Designing a minibinder for a Thermococcus DUF302 protein

The target is a DUF302 domain-containing protein from Thermococcus.

Target sequence: MSVVEDLESEYTYVKEVELHFEDAVERVKEELKKESFGVLSEIRVDKLFKEKISLEIEPYIILGVCNPNYSSQLISIDVNSGAFLPCNILVYVKDKKTYVSAMLPTKAMKITGNEELLKVSEQVERILKNVVDKV

Starting binder: RILEWYLDDDGVLHLFNAEGDMLIKLNLAAFYKEGLEARAAAEIDQDRDFFGPDYTFERLTREEFEEILRAN

Predicted structure:
Amino acid sequence: MSVVEDLESEYTYVKEVELHFEDAVERVKEELKKESFGVLSEIRVDKLFKEKISLEIEPYIILGVCNPNYSSQLISIDVNSGAFLPCNILVYVKDKKTYVSAMLPTKAMKITGNEELLKVSEQVERILKNVVDKV
Amino acid sequence: RILEWYLDDDGVLHLFNAEGDMLIKLNLAAFYKEGLEARAAAEIDQDRDFFGPDYTFERLTREEFEEILRAN
């Protein structure tokens, strides 16, 4: 019960996937490509922690993802909206189970109080949820 | 300690540790239309500041890069 409740978050859309970590990462990239989202950056947090501070954690990657058609709209509405970009999708292992987690742009942009940003964020959010659903 | 880097033909900057683990990838071609070599050098300079003086950064050859990819 607590595992299911721990998977839900106010600021991310998260799902357990029946894939090993590396396969899940590749499936996320494949689904992003179908939606015309590119992966701009990848950070293996687990490897960085081990390398820099000798801390061992289970596999954890942050993918910075972007579709310029949407990010350009956001920046055009508010030049400072770039502080919330790019959108992050996580793939991580917890207790030997693999999860895919997408940041919810509408939650991130809510603090702005800007309805134009929220409308574009809703479009992005639907796409990112669909990506997670299909992994 | 040695960190190794390579800028591939697609304009993606790769950073590895000595064990061949990928630490960071950055798609420079997504940010810049030209000057990717100079931009990669600048990114490595920033990584040098982040990792600190105990790290030496070495550029891989294409062959060394491809070997890391095959091993992983």

Structures and binding outcomes here are all computed, reflecting a prediction model's judgment of the interface rather than measurement.

What happens when the binder takes M to Q at position 22 and K to H at position 25? Predicted binding is greatly reduced, so the starting design remains the baseline. Loop residue M22 only grazes the target, whereas K25, on strand 3, makes a salt bridge and a backbone hydrogen bond with target E42. The variant cannot be placed reliably, perhaps because mostly neutral histidine loses that bridge.

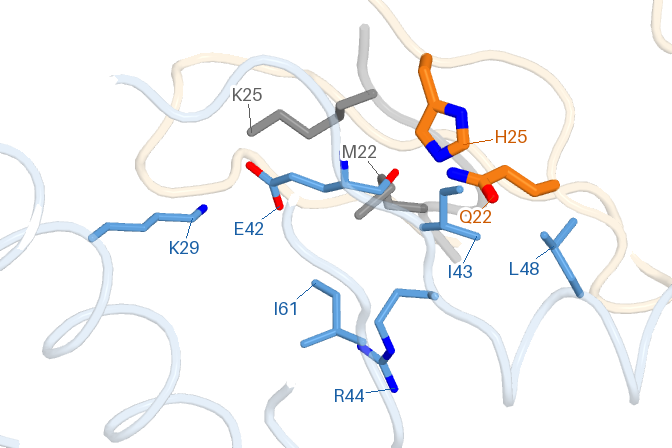
K to H at position 25 and M to Q at position 22 are overlaid on the earlier pose near target E42 and R44, with old side chains gray, new ones orange and target residues blue. These views use one predicted model apiece and draw its polar contacts as dashes; the text follows the consensus of the predictions, so the two can differ.

What about E to Q at both positions 34 and 43, in helices 1 and 2? Predicted binding is improved, and this variant becomes the baseline. Neither glutamate has a steady contact. Q34 rests against target L40, C66 and P68 and hydrogen-bonds to S71, while Q43 merely brushes target I43. The contacts suggest that a neutral amide suits the uncharged patch, though neither replacement is tested alone.

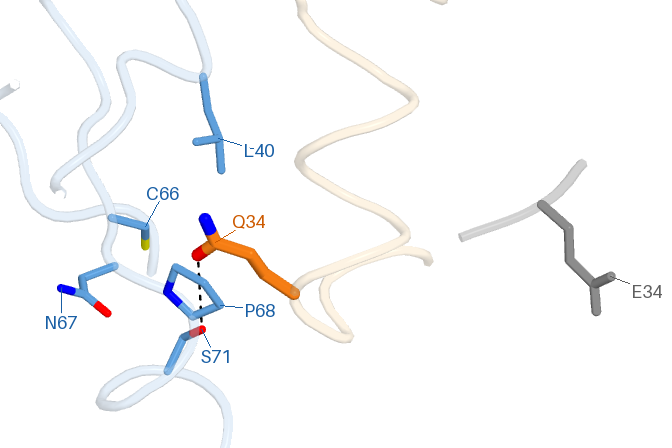
E to Q at position 34 is overlaid on the new pose beside target L40, C66, P68 and S71.

How do I to L at position 24, R to I at 39 and Y to D at 55 fare? Computed binding goes down sharply. In the baseline, I24 touches target I43 and L48, R39 hydrogen-bonds to target L85's backbone, and Y55 hydrogen-bonds to target E51. Aspartate might repel E51, but no dependable pose shows which replacement matters.

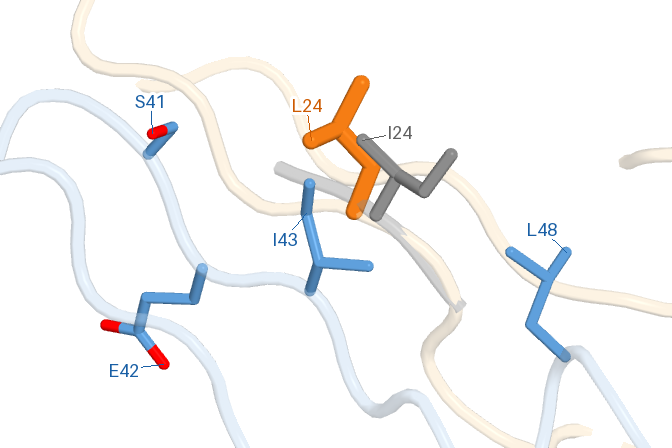
I to L at position 24 appears near target I43 and L48.

What follows from M to F at position 22, Q to E at 34 and F to I at 51? This variant is predicted to bind far worse, and its placement is uncertain. Restoring a charge near target L40 and P68 may hurt, as may removing the F51 ring that lies against target L48.

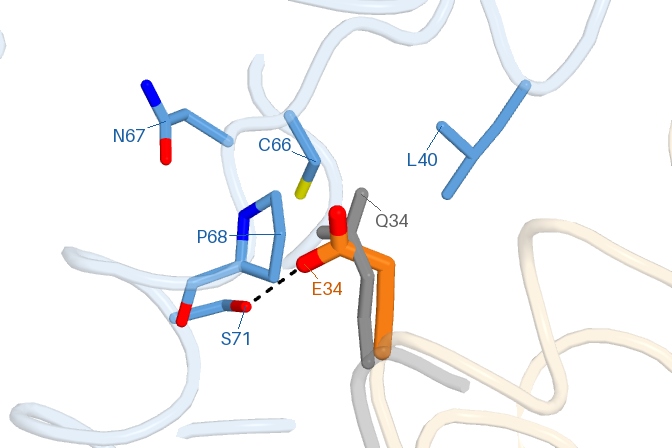
Q to E at position 34 is shown with target L40, P68 and S71.

What of K to L at position 25 with F to M at 51? Predicted binding is again greatly reduced, with no convincing pose. Leucine cannot form a salt bridge with target E42, and flexible methionine may cover target L48 less well than a ring.

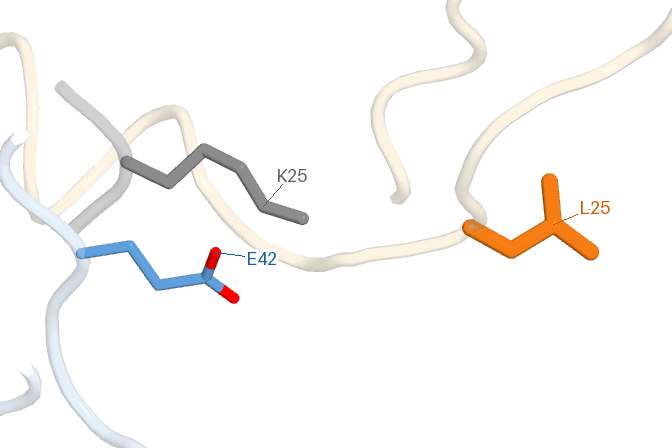
K to L at position 25 is overlaid on the earlier pose by target E42.

How does the binder respond to M to D at position 22 and F to W at 51? Computed binding goes down. D22 just grazes target R44. W51 keeps the contacts with target L48 and K52 and adds packing against E51 and K52, while binder F50 gains a backbone hydrogen bond to target K52. These contacts do not explain the decline.

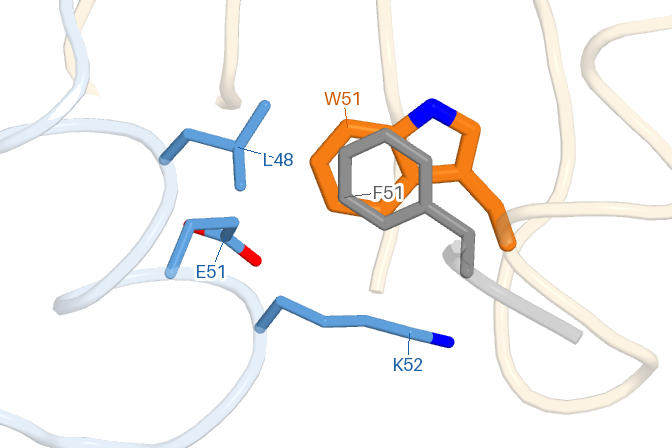
F to W at position 51 appears beside target L48, E51 and K52.

What comes of F to L at position 31 and L to F at 36? The pair is predicted to impair binding. F31, in helix 1, covers target L40, S41 and P86, but the smaller leucine scarcely reaches L40. Loop residue 36 loses its contact with target L85, suggesting that shape matters as well as hydrophobicity.

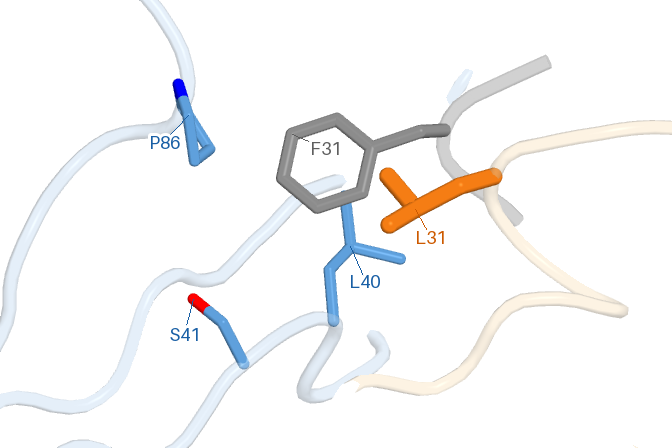
F to L at position 31 is shown with target L40, S41 and P86.

And M to L at position 22 with L to M at 26? Predicted binding is much reduced, and no trustworthy complex emerges. Baseline L26 sits on strand 3 against target S41, while M22 hardly engages. Neither contact readily explains so large a loss from such mild replacements.

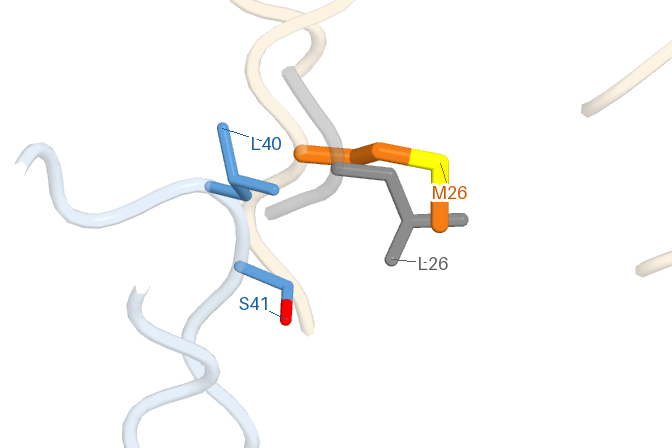
L to M at position 26 appears near target L40 and S41.

What do D to F at position 47 and L to I at 69 bring? The variant is predicted to bind better, and both replacements join the baseline. D47, in helix 2, has no steady partner, whereas F47 lies against target I43. Position 69, in helix 3, makes no lasting contact either way, so the new hydrophobic packing is the likelier cause.

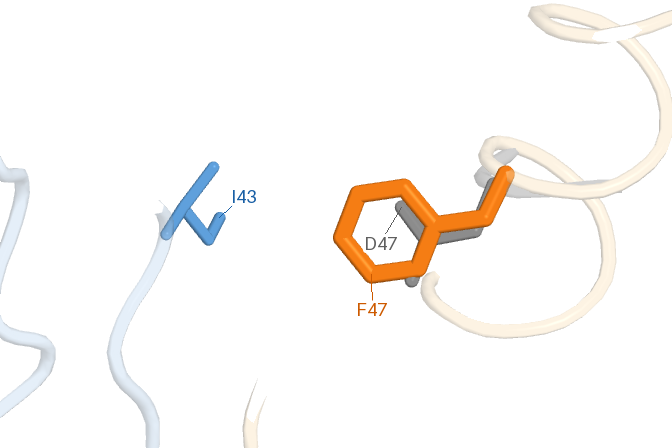
D to F at position 47 is shown beside target I43.

How about R to K at position 48 and T to S at 56? Predicted binding is essentially unchanged, and the baseline stays. These positions, in helix 2 and strand 4, have no steady target contact before or after.

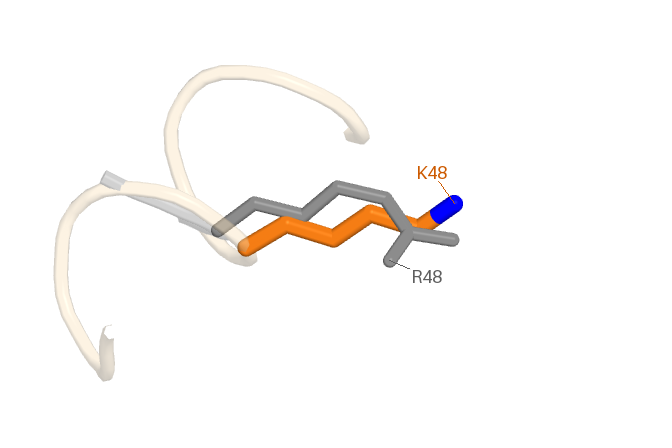
R to K at position 48 is shown with no target residue close enough to draw.

What results from D to Y at position 21 and K to V at 25? Computed binding falls steeply, leaving no reliable pose. The binder gives up salt bridges from D21 to target K47 and from K25 to target E42, so lost charge pairing is a plausible cause.

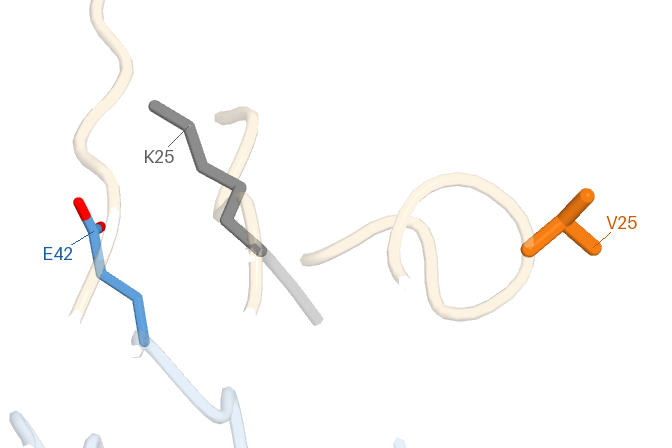
K to V at position 25 is overlaid on the earlier pose near target E42.

What is the effect of L to V at position 36 and F to H at 47? They are predicted to impair binding severely. V36 still touches target L85, but H47 leaves target I43 and hydrogen-bonds to target K52. That polar contact may be a poor trade for hydrophobic packing, though the shorter valine could also contribute.

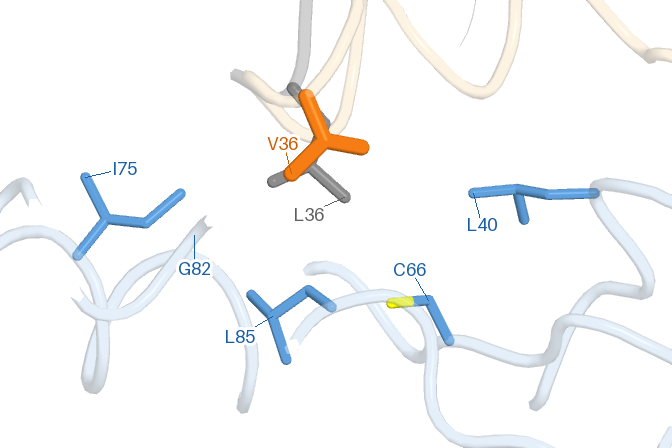
L to V at position 36 appears with target I75, G82 and L85.

How do L to I at position 3 and F to I at 50 compare? Predicted binding is reduced. Position 3, on strand 1, loses touch with target E51, and position 50 keeps target K52 but no longer reaches L48. New packing between binder Y55 and target K52 apparently does not compensate.

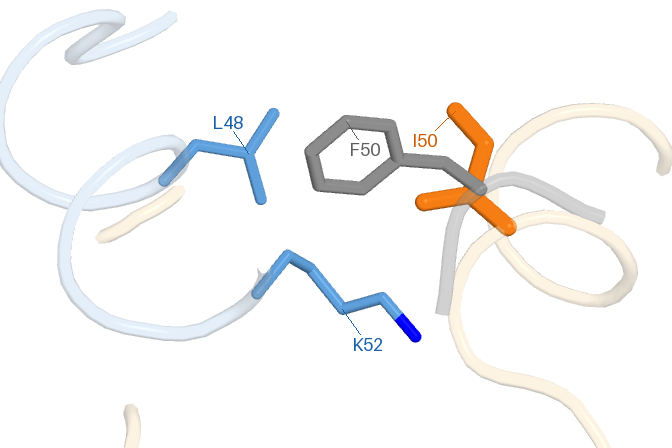
F to I at position 50 is shown near target L48 and K52.

What happens with R to Q at position 39, D to A at 49 and T to S at 56? Computed binding goes up, and all three enter the baseline. In helix 2, R39 touches target L85 and hydrogen-bonds to its backbone, whereas Q39 bonds to the backbone of target G82. The shorter, neutral donor may fit better. Positions 49 and 56 lack steady contacts throughout but could act indirectly.

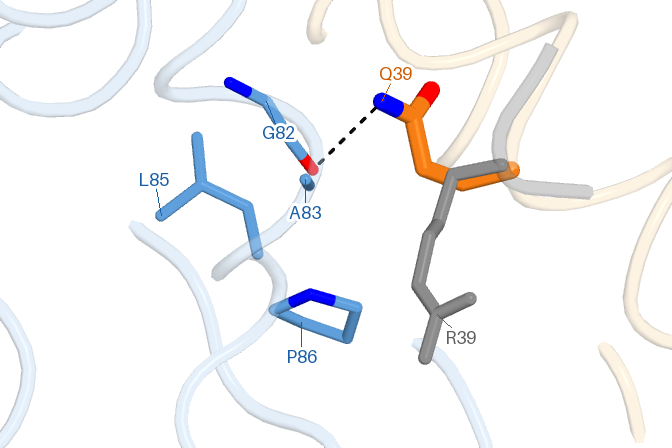
R to Q at position 39 appears beside target G82 and L85.

What about L to Y at position 23 with Y to P at 55? This variant is predicted to bind far worse. Y23 keeps the backbone pairing with target R44 and adds a hydrogen bond to target E51, but binder positions 55 and 17 both lose their bonds and packing with E51. Proline may also distort strand 4.

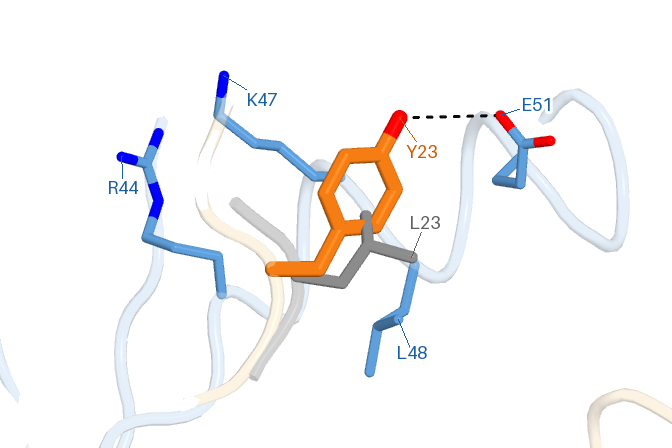
L to Y at position 23 is shown with target R44, K47, L48 and E51.

Where do K to Q at position 25, L to G at 36 and F to Y at 47 lead? Predicted binding is greatly reduced. Q25 hydrogen-bonds to target E42 without a salt bridge, G36 loses target L85, and Y47 loses target I43. Binder L23 and I24 also slip off target L48, so the cause may be shared.

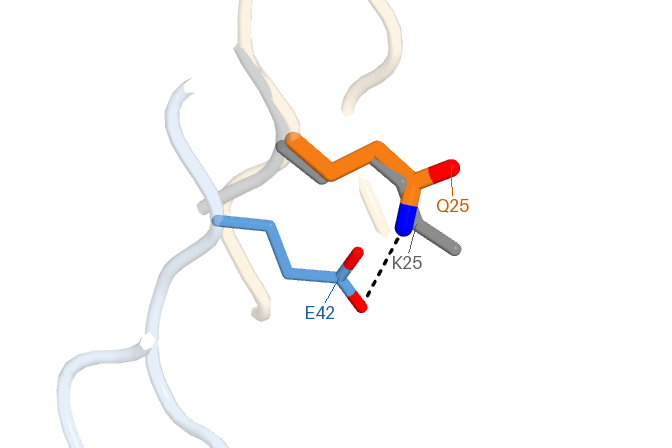
K to Q at position 25 appears beside target E42.

What do L to Y at position 26 and G to S at 52 do? Computed binding goes down heavily, and the binder cannot be positioned with confidence. Tyrosine may be too bulky beside target S41. G52 only skims target K52, but its loop may need glycine's flexibility.

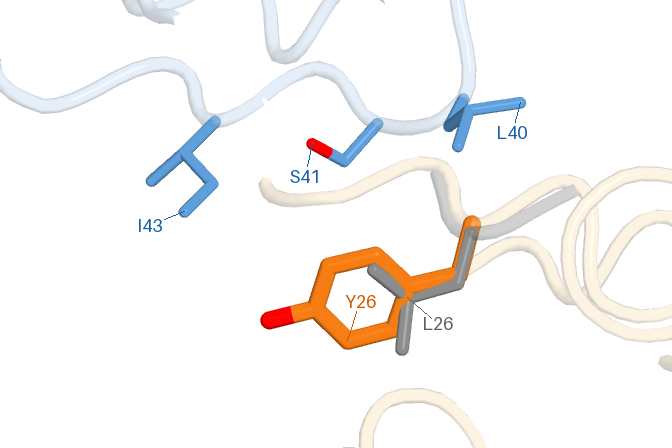
L to Y at position 26 is shown near target L40, S41 and I43.

The best design carries Q34, Q39, Q43, F47, A49, S56 and I69, and is predicted to bind far better than the start, with a confidently modelled interface.

Final binder: RILEWYLDDDGVLHLFNAEGDMLIKLNLAAFYKQGLEAQAAAQIDQFRAFFGPDYSFERLTREEFEEIIRAN

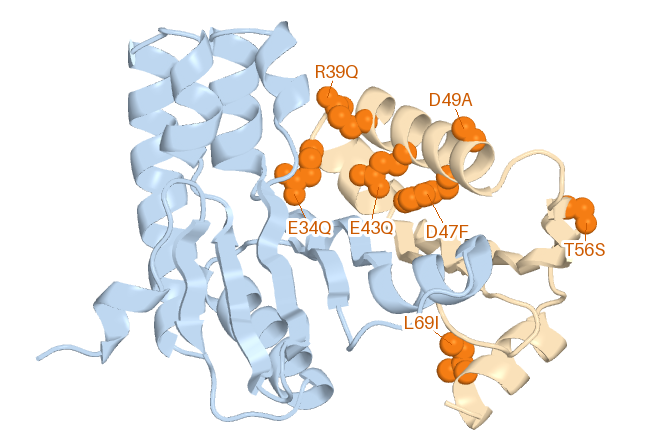
The final complex shows the target in pale blue, the binder in pale orange and side chains that differ from the start as orange spheres.

The predictions favor a binder whose positions 23, 25 and 27 pair backbone to backbone with target R44, E42 and L40, supported by salt bridges from binder K25 to target E42 and binder D21 to target K47. They favor hydrophobic cover around that strand: leucine at 26 and 36 for target S41 and L85, and phenylalanine at 31 for target L40, at 47 for I43, and at 50 and 51 for L48 and K52. Neutral hydrogen-bonding groups complete the interface, with binder Q34 and Q39 reaching target S71 and G82, and binder N17 and Y55 holding target E51.

The predictions disfavor removing the salt bridges, restoring a charge at 34, putting polar rings at 47, resizing the hydrophobic contacts or replacing Y55. Since every variant combines replacements, each single-position preference remains an inference.